Scientist: The target is a bacterial cupin domain-containing protein, and the site is a patch of its strands and loops, edged by a short helix. The binder is a 90-residue helical minibinder.

Target: MSFTTLASLPAKEIFGGAVRGHYAHLERLTIGEVALQPNTTIPLHQHPHEQVTYVVEGRFQFTIGTETTVLGPGMAALIPGGVMHGGTTLTACRVIDLFSPVREDYR

Starting binder: MEVYRSDAISEKQFKEMEKYYDKAMAAQDRFLDLQAARPKSTPKDINKALAELEKEFGKFYDHLVKAANKYPKGDPRRKVYENVLDVLNL

Backbone model:
Amino acid sequence: MSFTTLASLPAKEIFGGAVRGHYAHLERLTIGEVALQPNTTIPLHQHPHEQVTYVVEGRFQFTIGTETTVLGPGMAALIPGGVMHGGTTLTACRVIDLFSPVREDYR
Amino acid sequence: MEVYRSDAISEKQFKEMEKYYDKAMAAQDRFLDLQAARPKSTPKDINKALAELEKEFGKFYDHLVKAANKYPKGDPRRKVYENVLDVLNL
């Protein structure tokens, strides 16, 4: 299937429901549309996948390595593989996550 | 961590997972405190704290994977650990 509406795909509920994602996969890429509740702290973590987190809506205080900034609409976190990242939502947020390689653990 | 408490695993298992989580979060707090204390804190101190956080995160992650793998896919006990791993894979 070449076209999809991400929000119509099955939801993945994470962090007790504070994070809700809808994911679609190609061979080497995963895209997700993710809703996060306000004041949600995602512990710093790392994985081998490269990641982009693009903020569609909200303010998301985000740490990558030793850098921290507040991301607003139109801003992106560019996260190399193996780099610690995470953050705290200052408002409700909606973001687009991209991963490479594909997140087999999300299929 | 309390949001992941479940009757599916024993109190001993939950407390063991919580011990790993607490150590990783303590390392995170030290790192973030040093990061916020710039320029009084040095890049060397910050990088050392980040390395310590990476180590404690690795121990926590490995514990979760090992604990989950004791059970087959679909087992409620495995799911408890997988739900925590989902956060660490964001």

Colleague: The binder's first two helices cover the target's Leu44, Thr66 and Met84, while its last residue, Leu90, nestles against the target's Ile14, Val19 and Ile42. Structures and binding changes alike come from a model's assessment of each interface, not from measurement.

Scientist: Taking this binder as the template, how is binding affected by Leu88→Tyr + Asn89→Gln + Leu90→Arg?

Colleague: Very negatively, in the prediction, and the mutant has no reliable placement. Binder Leu88 only grazed the target, but Asn89's backbone hydrogen-bonded to target Arg103 and Tyr106. Putting a charge in Leu90's hydrophobic spot is a plausible cause, though not an isolated one.

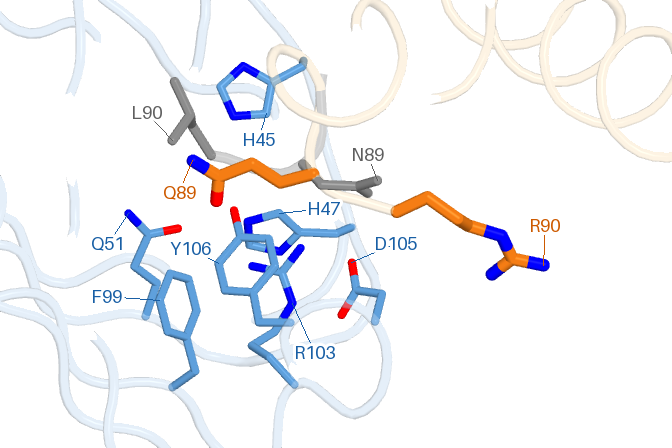
Leu90→Arg and Asn89→Gln overlaid on the earlier pose near target His45, Gln51 and Arg103, with old side chains gray, new ones orange and target residues blue. Each close-up shows one of several predicted models, with close polar atoms joined by dashes; the description keeps to bonds found in a majority of the models.

Scientist: Should I expect Leu50→Ala + Asp86→Glu + Leu90→Ala to leave binding intact, or change it?

Colleague: Expect a change, much for the worse, with no dependable pose. Alanine probably cannot replace Leu50 against target Met84, or Leu90 against Ile14, Val19 and Ile42. Glutamate keeps the charge that paired Asp86 with target Lys12, but alters its reach.

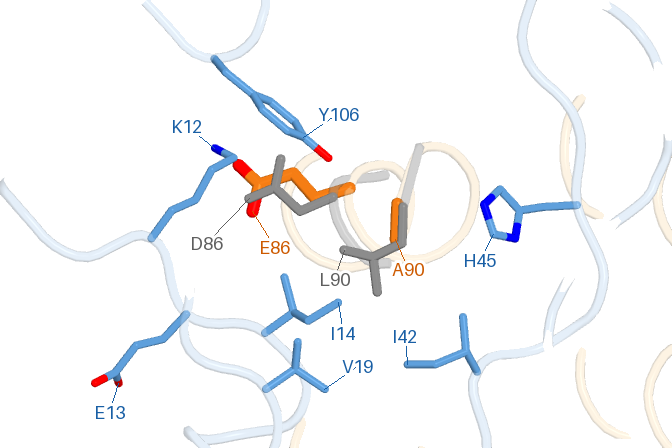
Leu90→Ala and Asp86→Glu near target Lys12, Ile14, Val19 and Ile42.

Scientist: Suppose we introduce Val3→Ile + Gln35→Leu. What happens to binding?

Colleague: Predicted binding increases, and this becomes the template. Val3 only brushed target Gly16, whereas isoleucine rests on Phe15. Leu35 gives up glutamine's hydrogen bonds to target Thr66 and Thr68 but still touches Thr66, and binder Leu32 now meets target Leu44. Added nonpolar contact may explain the gain.

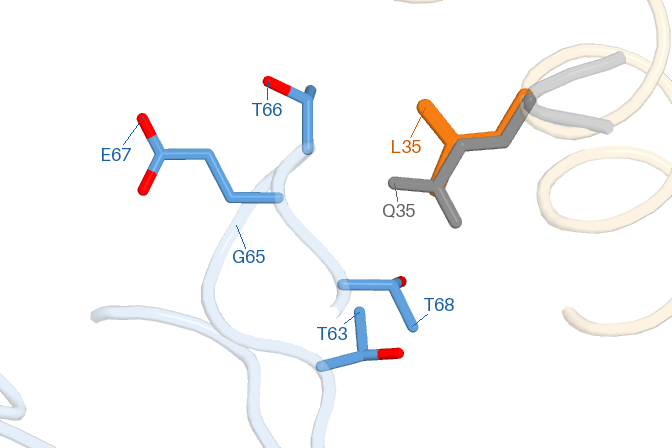
Gln35→Leu beside target Thr66 and Thr68.

Scientist: What happens to binding in the Phe31→Asn + Glu54→Ser + Val87→Leu mutant?

Colleague: It likely goes far down, and the model cannot settle on a complex. Phe31 covered target Leu44 and Thr66, Glu54 lay against Met84, and Val87 against Phe15 and Pro43. Two smaller, polar replacements presumably strip away packing, though the bulkier leucine could contribute too.

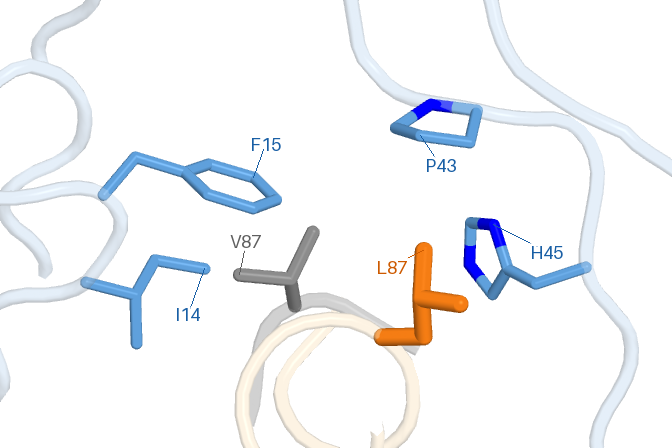
Val87→Leu near target Phe15 and Pro43.

Scientist: Is Phe57→Tyr + Asp86→Asn deleterious to binding?

Colleague: Yes, strongly so in the model. Tyrosine keeps phenylalanine's contacts with target His45, Gln46 and Met84, adding a hydrogen bond to Gln46's backbone. Asn86 trades the salt bridge with target Lys12 for a hydrogen bond. Such modest changes don't explain so large a loss.

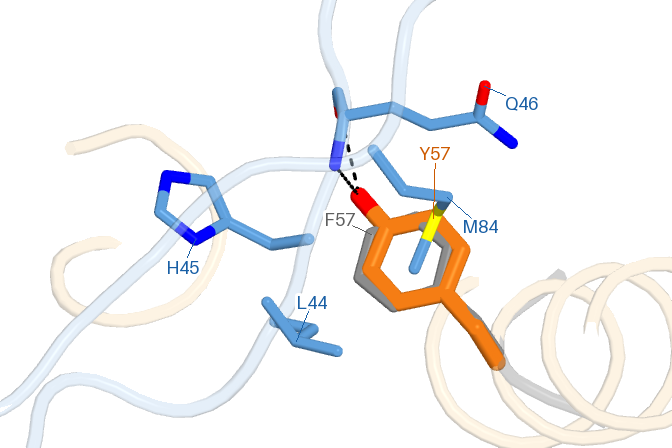
Phe57→Tyr against target His45, Gln46 and Met84.

Scientist: How does binding respond to Ile3→Thr + Asn89→Trp?

Colleague: Negatively, the prediction says. Threonine loses isoleucine's contact with target Phe15 and just skims Gly16. Trp89 keeps the backbone hydrogen bonds and leans on target Arg103 and Asp105, but covering charged residues with a ring may offer little.

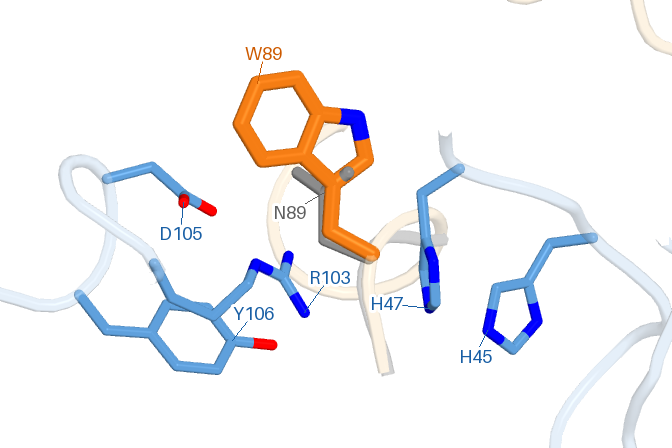
Asn89→Trp near target Arg103, Asp105 and Tyr106.

Scientist: Would Ile3→Val + Ala24→Tyr + Leu35→Gln preserve binding, or change it?

Colleague: Change it, much for the better by the prediction, giving a new template. Val3 leaves target Phe15, and Gln35 still touches Thr66. Both restore starting residues, so Tyr24 is the sole difference from the start and earns the credit. Where alanine made no lasting contact, tyrosine lies on target Pro43 and hydrogen-bonds to Leu44's backbone. Aromatic rings pair well with proline.

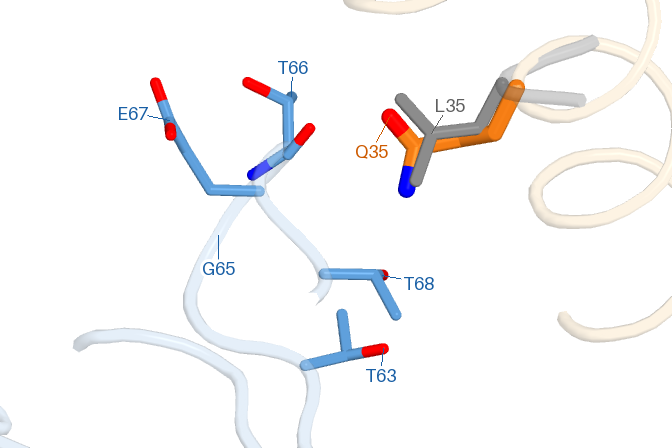
Leu35→Gln beside target Thr66 and Thr68.

Scientist: Say we introduce Phe31→Met + Phe57→Met. What does binding do?

Colleague: Modelled binding decreases steeply, leaving no trustworthy pose. The rings covered target Leu44 and Thr66 on one side, and His45, Gln46 and Met84 on the other. Methionine is hydrophobic too, so at least one position seems to need a broad, rigid shape.

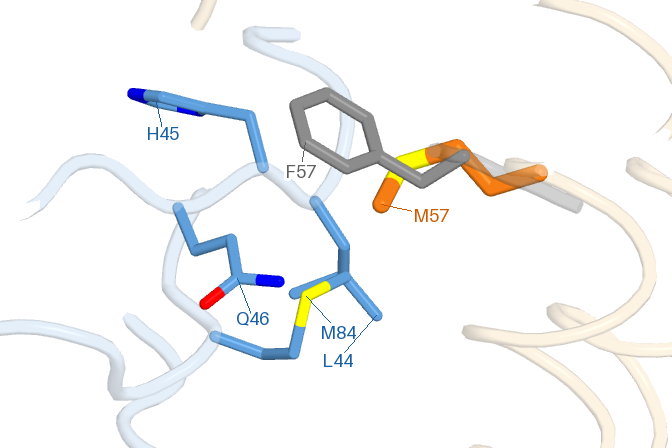
Phe57→Met near target His45, Gln46 and Met84.

Scientist: What becomes of binding with Tyr4→Trp + Phe31→Arg + Glu54→Leu?

Colleague: It likely falls a long way. Trp4 and Leu54 keep their predecessors' contacts with target Phe15 and Met84. Arg31 still reaches target Leu44 but loses Thr66, as does binder Gln35. A charge beside that leucine may be costly.

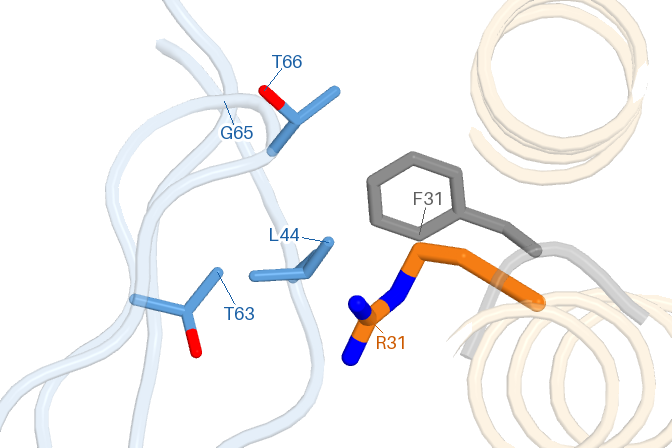
Phe31→Arg near target Leu44 and Thr66.

Scientist: Does Tyr24→Arg + Asn89→Gln harm binding?

Colleague: Yes, the predicted harm is large. Arg24 retains the hydrogen bond to target Leu44's backbone but loses the packing on Pro43, suggesting that the ring matters. Gln89 adds a hydrogen bond to target Asp105 without rescuing the mutant.

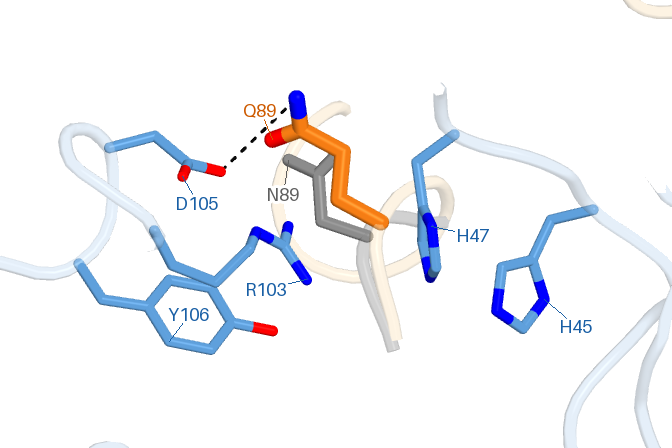
Asn89→Gln near target Arg103, Asp105 and Tyr106.

Scientist: How is binding affected by Tyr24→Leu + Asp29→Asn?

Colleague: Very negatively, as modelled. Position 29 makes no stable target contact either way. Leu24 hardly reaches target Pro43 and Leu44 and has no hydroxyl to bond with, so hydrophobicity alone seems insufficient. Binder Asn89 and Leu90 also lose hydrogen bonds to target Tyr106 and Gln51.

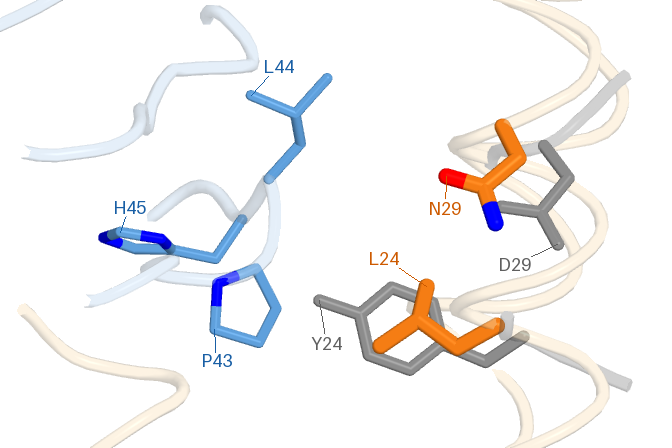
Tyr24→Leu and Asp29→Asn, with target Pro43, Leu44 and His45.

Scientist: Should I expect Gln35→Glu + Asp86→Ser to leave binding intact, or change it?

Colleague: Expect it to stay about intact, and the template stands. Glu35 still touches target Thr66 and gains hydrogen bonds to Thr68. Ser86 keeps target Ile14 but drops the Lys12 salt bridge. Either the effects cancel or neither matters much.

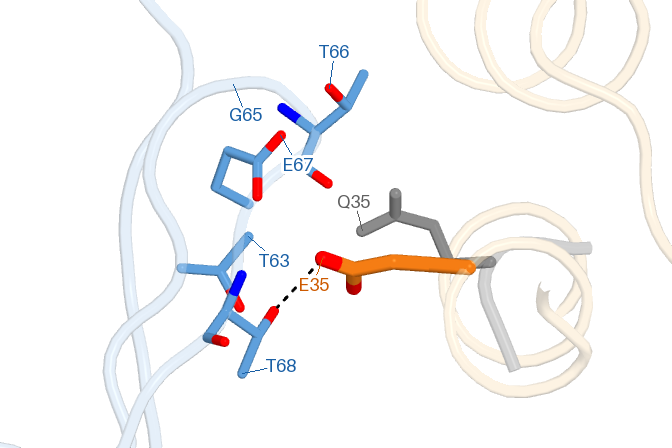
Gln35→Glu beside target Thr66 and Thr68.

Scientist: If we introduce Tyr24→Lys + Val87→Ala + Asn89→Leu, what happens?

Colleague: Predicted binding decreases sharply. Lys24, like arginine, bonds to target Leu44's backbone but misses Pro43, which again points to the ring. Ala87 still touches target Phe15, while Leu89 keeps the backbone bond to Arg103 and loses the one to Tyr106.

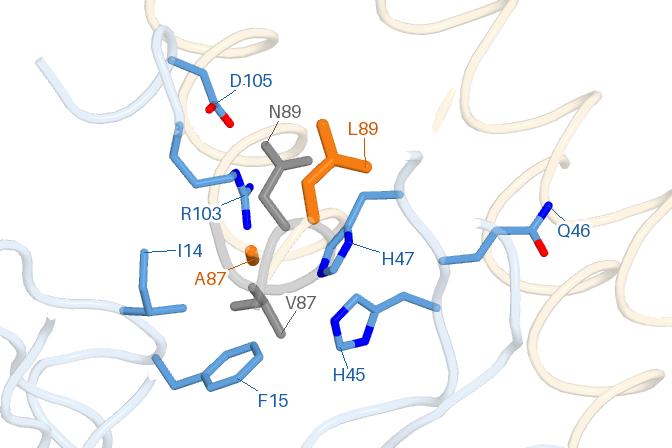
Asn89→Leu and Val87→Ala near target Phe15 and Arg103.

Scientist: What happens to binding in the Phe31→Met + Phe57→Lys + Leu88→Val mutant?

Colleague: It likely goes down heavily, and the binder docks differently. Met31 leaves target Leu44 and Thr66 for Pro48, and Val88 loses leucine's faint contacts. Lys57 abandons the Met84 patch, pairing with target Asp105 but sitting near the like-charged Arg103. The phenylalanines probably helped fix the orientation.

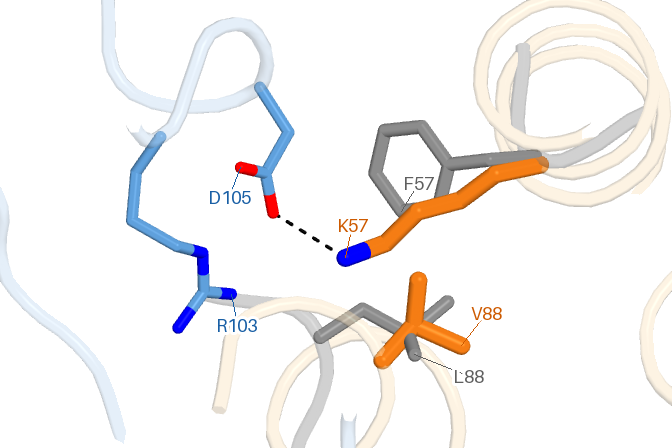
Phe57→Lys and Leu88→Val, with the old binder overlaid on the new pose, and target Arg103 and Asp105.

Scientist: Is Tyr4→Leu + Asn89→Tyr deleterious?

Colleague: Yes, by the prediction. Leu4 loses tyrosine's contact with target Phe15, which may be the cost. Tyr89 keeps its backbone bonds and spreads over target Arg103, Asp105 and Tyr106, but as with tryptophan, the mutant is no better for it.

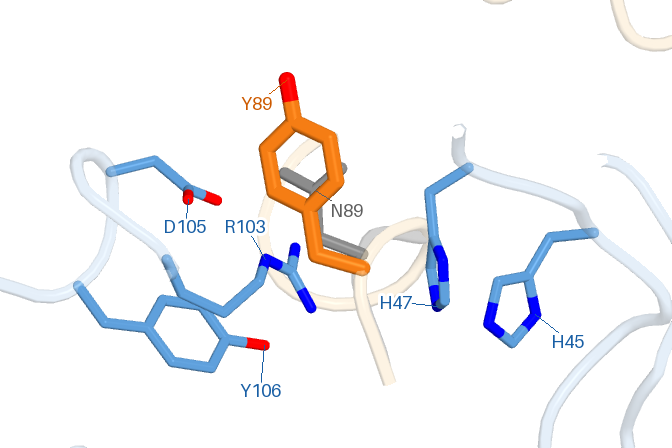
Asn89→Tyr near target Arg103, Asp105 and Tyr106.

Scientist: How does Arg38→Lys + Leu53→Phe + Leu90→Arg affect binding?

Colleague: Very negatively, in the model. Lys38 loses the hydrogen bond to target Thr66's backbone, while Phe53 keeps Leu44 and Met84. Arg90 gains a salt bridge with target Asp97 and a hydrogen bond to Tyr23 but leaves Val19 and Ile42, and binder Asp86 parts from target Lys12. The new polar contacts apparently cannot repay these losses.

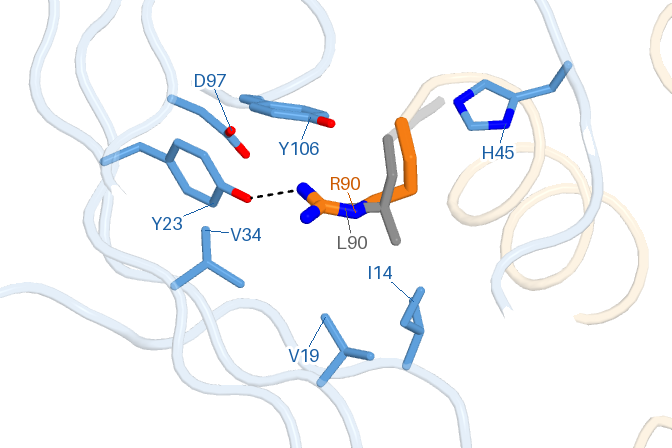
Leu90→Arg among target Ile14, Val19, Tyr23 and Asp97.

Scientist: Which design comes out best overall?

Colleague: The starting binder with Ala24→Tyr alone, which has a confidently modelled interface and is predicted to bind far better than the start.

Final binder: MEVYRSDAISEKQFKEMEKYYDKYMAAQDRFLDLQAARPKSTPKDINKALAELEKEFGKFYDHLVKAANKYPKGDPRRKVYENVLDVLNL

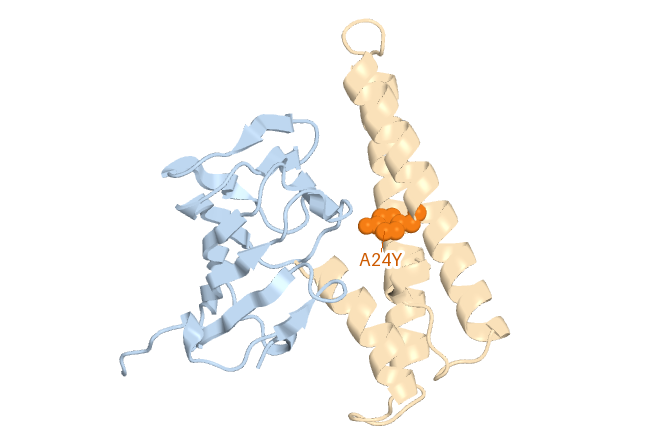
The final complex, with the target pale blue, the binder pale orange and the changed side chain, Tyr24, as orange spheres.

Scientist: So what does this target want from a binder?

Colleague: Most clearly, the predictions favor tyrosine at binder position 24, covering target Pro43 and bonding to Leu44's backbone. Other evidence comes from combined mutations, so it is less certain. It favors phenylalanines at 31 and 57 and leucines at 50 and 53 around target Leu44 and Met84, an aromatic at 4 against Phe15, and Leu90 against Ile14, Val19 and Ile42. Binder Gln28, Arg38 and Asn89 supply hydrogen bonds, while 35 and 86 appear more tolerant.

The predictions argue against replacing the rings at 24, 31 and 57 with flexible or charged chains, shrinking or charging Leu90, and giving up hydrophobic packing for extra polar contacts.